Shaping a minibinder against a Flavobacteriales 2TM domain-containing protein

The starting design is an 86-residue minibinder that lays its second and third helices along a helical, largely hydrophobic stretch of its target, a 2TM domain-containing protein from Flavobacteriales. All the structures and binding effects we discuss come from computation, and none has been measured.

The target sequence is: MENNKNYSTEEYLAAKKAVEERLGFYVHLAAYILVNGYFVFLSVRSGGYFWAIWPMVGWGIGLAFHGIGVFGFFNNNSWKDKQIHKELEKRRKFNL

The binder starts as: NPEEKKLRKEIKEEIKETKEIIKEVEEVGKGHGPDVEIVVNFAKLVVKIIEIVAEETDSEKILGKLLFLLFLLKQMLKFVLKDLRQ

Predicted complex (target, then binder):
């Protein structure tokens, strides 16, 4: 995989972008764990109401949508590329 | 890439320092209760994720974000450590 010599430039760039988007999600996950872990620490240490649940759930929904976008919808970007290629082929045939 | 190499060196140094602080929080926090255990375990998990991402990326943007997260984690752990010693 390290040498993609026979792939078109477009295929290589699309694969690279997908990998970078997945790594960006893991950065977001790390930030989520860091901040919410600290909030849980503060909430438990305060000994009162467990207020940490609210930012945990609120941000967790955003994190879930980010994950869905990276692993669910962006894996279908080839569908958009297929539609573009299909349109270009129509234009090529029509002009001949 | 000189900038990527610089970022990777800084990240390795920050990981080393952060792991040392985690160990110190764990030692000072012995017997304090589950709140310290939660912080230590989450900090270890964050460092592990950062190590994995740093190995898998060539992006200076992502490496910069990792360095910022390590700095932030280190500052939070120093605060916890100061609080435990008082």
């Amino acid at each position: 995989m390290e040498n993609n010599k026979n792939y078109s430039t477009e295929e290589y760039l699309a694969a690279k972008k997908a990998v970078e988007e997945r790594l960006g999600f893991y950065v977001h996950l790390a930030a989520y764990i860091l901040v919410n872990g600290y909030f849980v620490f503060l909430s438990v240490r305060s000994g009162g109401y467990f207020w940490a649940i609210w930012p945990m759930v609120g941000w967790g929904i955003g994190l879930a949508f980010h994950g869905i976008g990276v692993f669910g919808f962006f894996n279908n970007n080839s569908w958009k590329d297929k539609q573009i290629h299909k349109e270009l082929e129509k234009r090529r045939k029509f002009n001949l | 890439n000189p900038e990527e190499k610089k970022l990777r060196k800084e990240i390795k140094e920050e990981i080393k320092e952060t792991k040392e602080i985690i160990k110190e929080v764990e030692e000072v926090g012995k017997g304090h209760g589950p709140d310290v255990e939660i912080v230590v375990n989450f900090a270890k998990l964050v460092v592990k994720i950062i190590e994995i991402v740093a190995e898998e990326t060539d992006s200076e943007k992502i490496l910069g974000k990792l360095l910022f997260l390590l700095f932030l984690l280190k500052q939070m752990l120093k605060f916890v450590l100061k609080d435990l010693r008082q």

On the binder's second helix, V39, F42, V46, I49 and V53 follow the target from F41 down to L23. On its third helix, L69, L73, M76, F79 and V80 cover target A31, L34, Y38 and F41. At one end, binder D35 and D83 form salt bridges with target R45. Each variant is made from the best design so far and compared with it.

We begin with V46K. Binder V46 sits midway along the second helix, against target I33 and L34. The replacement is predicted to diminish binding sharply, and we set it aside. No reliable bound arrangement emerges, probably because a long, charged lysine is costly to bury among hydrocarbon side chains.

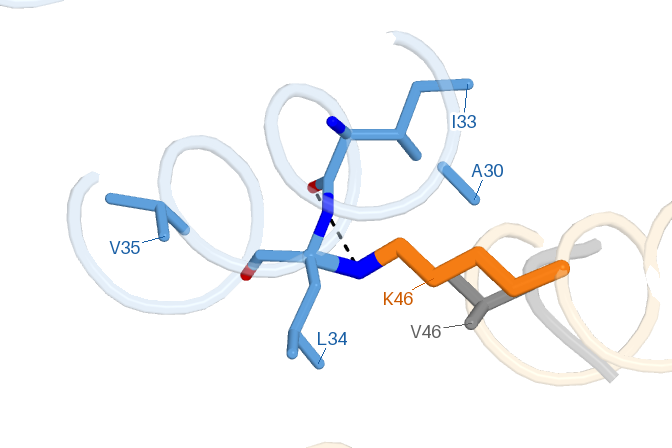
V46K near target A30, I33, L34 and V35, with the old side chain gray, the new one orange and the target's residues blue. The close-ups each come from a single predicted structure, whose polar contacts are dashed; some don't hold up in repeat predictions, and the text doesn't count them.

The next variant pairs L72W with V80P on the third helix, where L72 grazes target L34 and V80 rests on target F41. It is a poorer predicted binder. The tryptophan still only grazes L34, while the proline touches both Y38 and F41 of the target. Proline lacks the backbone hydrogen that a helix uses, so strain is plausible, though we cannot separate the two replacements.

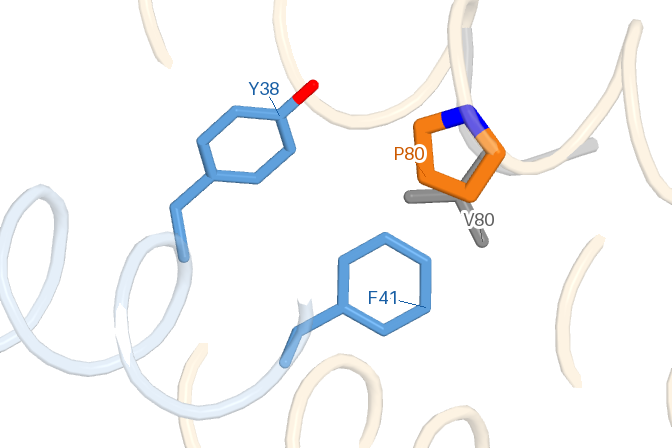
V80P beside target Y38 and F41.

Now take F42Y, L69F and L73Y together. Binder F42 lies over target I33 and G37, L69 meets target A31, and L73 meets target L34. Predicted binding falls steeply, and the complex has no dependable pose. Every new side chain is larger, and the tyrosines add hydroxyls, so crowding or buried polar groups could be responsible.

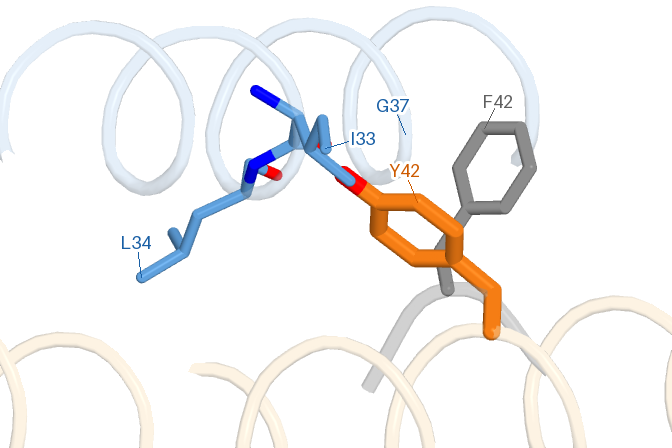
F42Y overlaid on the earlier design's pose, with target I33, L34 and G37.

V53M changes a valine on the second helix that leans on target L23. The result is a much poorer predicted binder, with no convincing placement on the target. Methionine is also hydrophobic, so the likely issue is shape: a long, flexible chain may not fit where compact valine does.

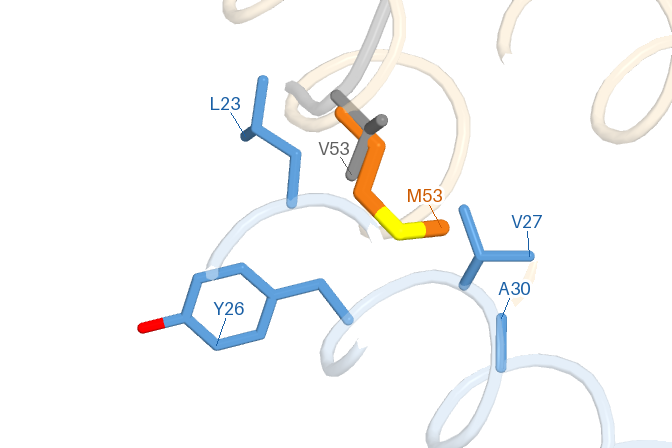
V53M overlaid on the earlier design's pose, with target L23, Y26, V27 and A30.

With V46N we return to the valine that touches target I33 and L34. This replacement is predicted to diminish binding. Asparagine hydrogen-bonds to the backbone of target A30 and packs on A30 and I33, but it gives up L34, and binder I49 loses its contact with A30. Together with the lysine result, this suggests that the site prefers nonpolar packing, even when a hydrogen bond is available.

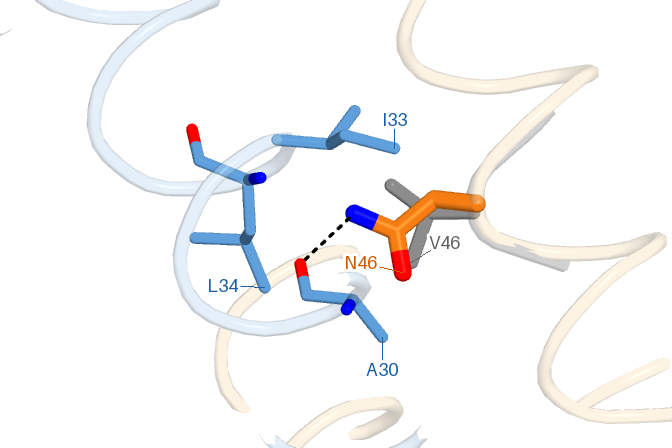
V46N among target A30, I33 and L34.

V39A trims a second-helix valine that touches target F41. Predicted binding is essentially unchanged, and we keep the starting design. Alanine still reaches F41, so valine's extra methyl groups appear to add little.

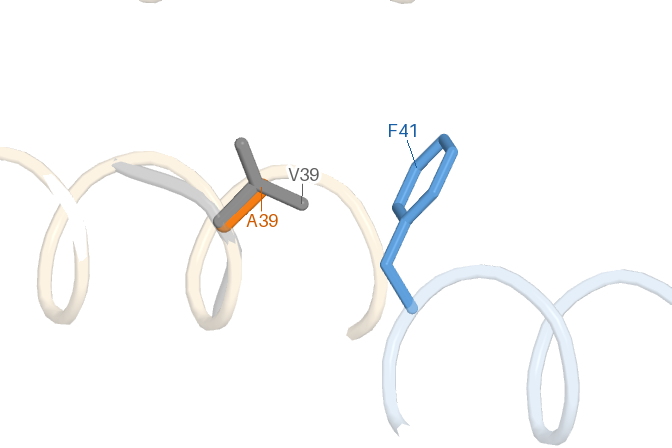
V39A next to target F41.

Next come L45I on the second helix and L73E on the third. The original leucines contact target I33 and L34, respectively. This variant is a better predicted binder and becomes the best design so far. I45 now only brushes I33, while E73 still packs on L34. Glutamate may lay its methylene groups against the leucine and turn its charge outward, but the contacts do not explain the gain, and neither replacement can claim it alone.

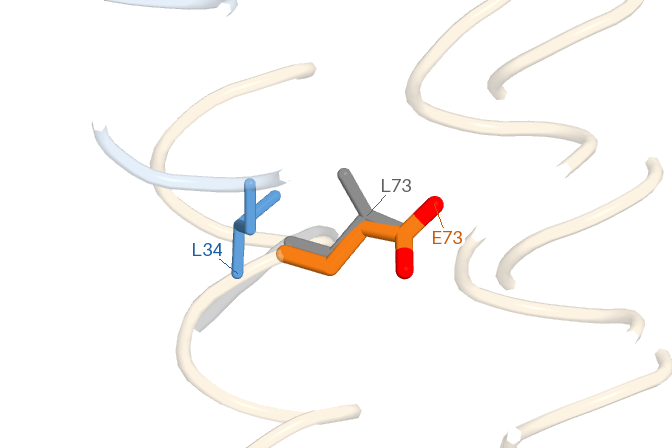
L73E beside target L34.

On that background we consider I38L, S59K and E73P. Binder I38 skims target V40, loop residue S59 skims target E20, and E73 lies against target L34. Together they are predicted to diminish binding greatly, leaving no trustworthy pose. A proline within the third helix is the natural suspect, although the other replacements may contribute.

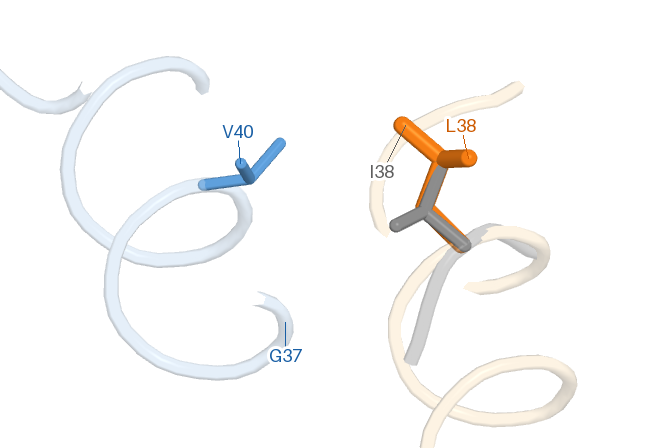
I38L overlaid on the earlier design's pose, with target G37 and V40.

M76K replaces the third-helix methionine that spans target L34 and Y38. Here we get a poorer predicted binder. Lysine keeps the Y38 contact and hydrogen-bonds to the backbone of L34, but no longer packs on that leucine. The new bond probably fails to repay the lost packing and the cost of bringing a charge here.

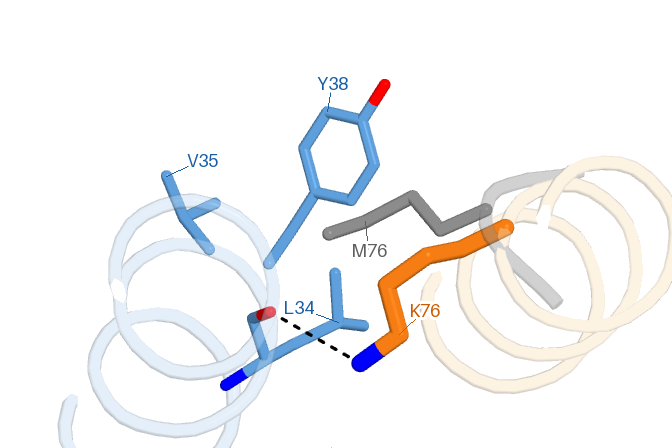
M76K with target L34, V35 and Y38.

The following variant combines F42P, T57V and M76F. Binder F42 covers target I33 and G37, loop residue T57 lightly touches target L23, and M76 contacts target L34 and Y38. The combination is predicted to diminish binding. P42 hardly reaches I33, and F76 keeps Y38 but loses L34. V57 settles onto L23, and binder I38 and V53 pick up target V44 and Y26, respectively, while binder D35 slips off target F41 and V44. Lost central packing and a proline in the second helix plausibly outweigh the additions.

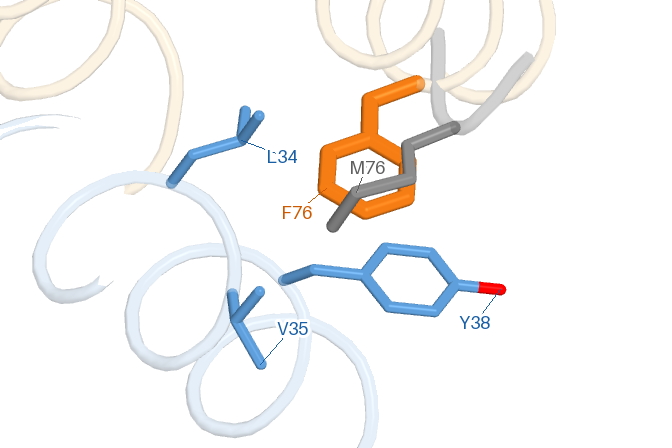
M76F with target L34, V35 and Y38.

I45T, I49V and T57S each shrink a side chain. Binder I45 brushes target I33, I49 rests on target Y26 and A30, and T57 brushes target L23. This, too, is a poorer predicted binder. The new residues keep the same partners, and binder F42 and D83 even gain packing on target N36 and R45, respectively. The contacts offer no clear explanation, though smaller side chains may fill the space less well.

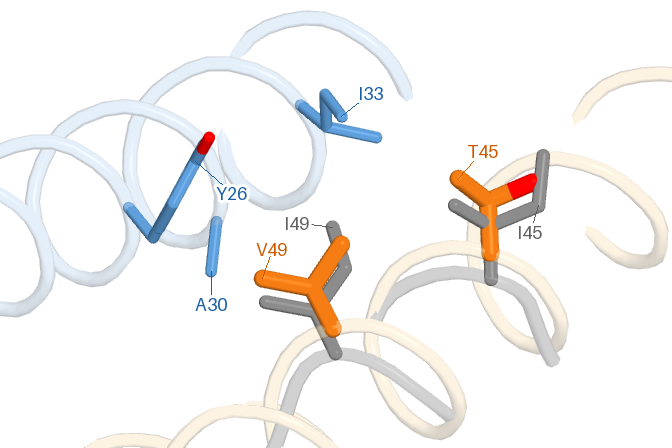
I49V and I45T near target Y26, A30 and I33.

D35E lengthens an acid on the second helix that packs on target F41 and V44 and forms a salt bridge with target R45. It is predicted to boost binding, and we carry it forward. Glutamate retains those interactions and also packs against R45 itself. Its extra methylene probably lets it lie along the arginine while keeping the charges paired.

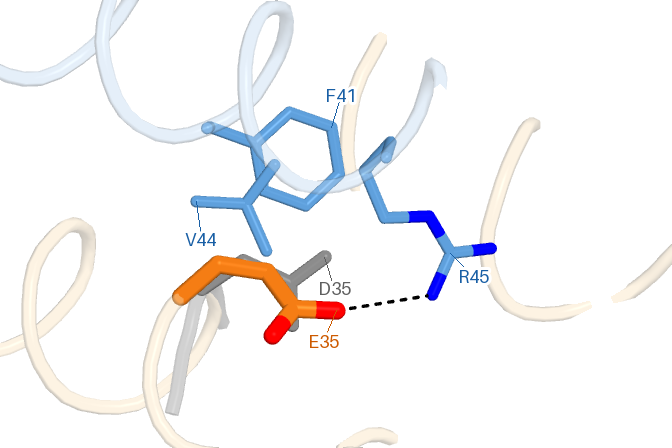
D35E with target F41, V44 and R45.

I62M alters a third-helix residue that touches target E20. Predicted binding stays about level, so the replacement is not kept. Methionine contacts target L23 instead, and binder K65 loses target V27, which looks like a roughly even trade.

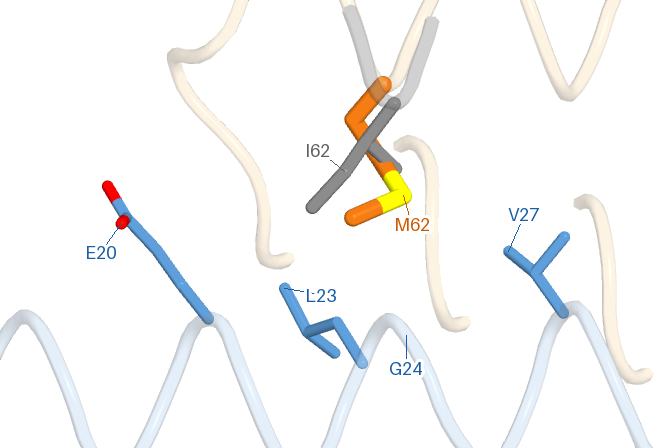
I62M near target E20, L23, G24 and V27.

Now T57S appears alone, at the loop threonine that just reaches target L23. It makes no appreciable difference to predicted binding, and threonine stays. Serine makes the same glancing contact. This suggests that the earlier loss with I45T, I49V and T57S arose mainly at position 45, position 49 or both.

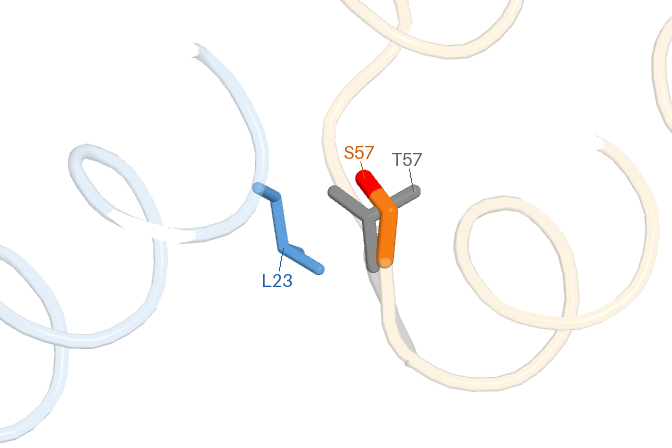
T57S beside target L23.

H32E, K48D and F79D each introduce an acid. Binder H32, in a loop, barely reaches target R45, K48 on the second helix has no consistent partner on the target, and F79 on the third packs on target Y38 and L42. The variant is a better predicted binder and becomes the best design so far. E32 forms a salt bridge with R45, D79 gives up L42 but both packs on and hydrogen-bonds to Y38, and D48 remains out of contact. The new polar interactions are a plausible source of the gain, though their separate shares are unknown.

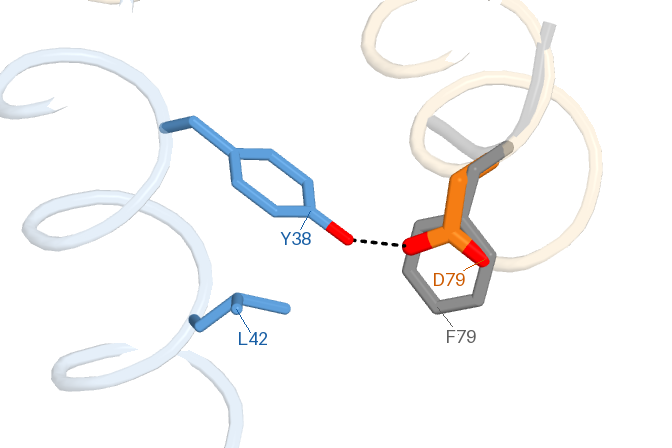
F79D with target Y38 and L42.

We then pair I38P with D83E. Binder I38 packs on target V40, while D83 touches target F41 and forms a salt bridge with target R45. These replacements are predicted to diminish binding. P38 has no steady target contact. E83 keeps F41 but exchanges the salt bridge for a backbone hydrogen bond with R45, and binder L84 gains a contact with F41. The lost packing, the lost charge pair or helix strain from proline could each be the cause.

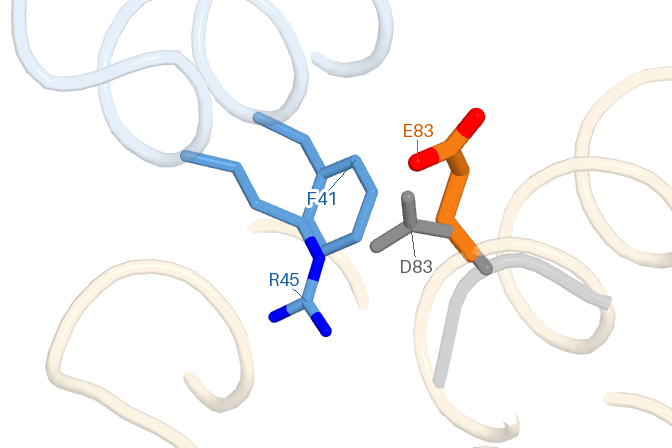
D83E with target F41 and R45.

V53P revisits the valine against target L23. The outcome is a poorer predicted binder. Proline still contacts L23, but binder V46 loses target A30, perhaps because the second helix is distorted. Since methionine also fared badly, this position seems to favor a compact side chain that leaves the helix intact.

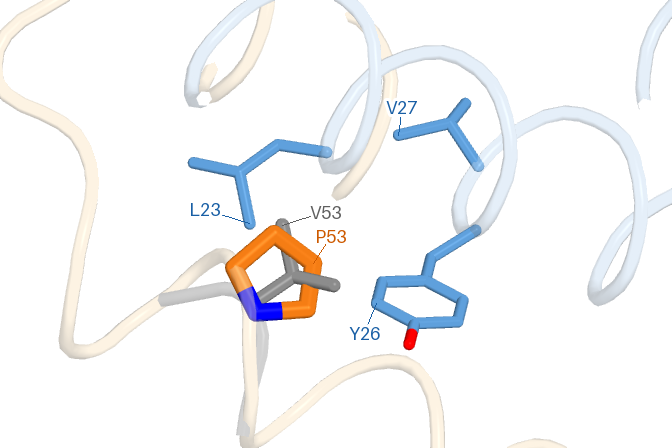
V53P near target L23, Y26 and V27.

I21L changes a first-helix residue with no steady contact to the target. Predicted binding is much the same, and isoleucine is retained. Leucine makes no steady contact either, as we might expect of a conservative replacement away from the interface.

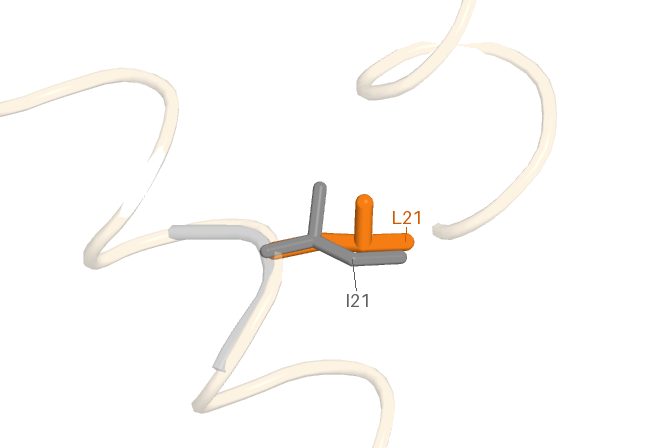
I21L, with no target residue close enough to be drawn.

The best design overall carries H32E, D35E, L45I, K48D, L73E and F79D. It is a far better predicted binder than the start, and its interface is modelled with confidence.

Its sequence is: NPEEKKLRKEIKEEIKETKEIIKEVEEVGKGEGPEVEIVVNFAKIVVDIIEIVAEETDSEKILGKLLFLLFLEKQMLKDVLKDLRQ

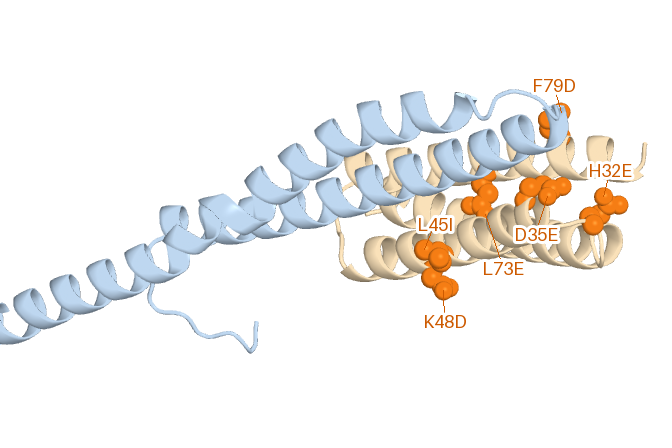
The final complex, with the target pale blue, the binder pale orange and the side chains that differ from the start as orange spheres.

So what does this target want? The predictions favor a closely fitted hydrophobic center. Binder V46 belongs against target A30, I33 and L34, V53 against target L23, and a flexible, nonpolar M76 across target L34, V35 and Y38. Binder F42 over target I33 and G37, and I49 against target Y26, L29 and A30, also look worth keeping, although they were changed only in combinations.

Toward the end of the site, the predictions favor acids: binder E32, E35 and D83 around target R45, and D79 as a hydrogen-bond partner for target Y38. The clearest single gain comes from glutamate's longer reach at position 35. Glutamate is also accommodated at binder position 73, and positions 21, 39, 57 and 62 tolerate modest changes. The predictions argue against polar or charged replacements at 46 and 76, a long side chain at 53, adding bulk at several central positions at once, and proline within either contacting helix.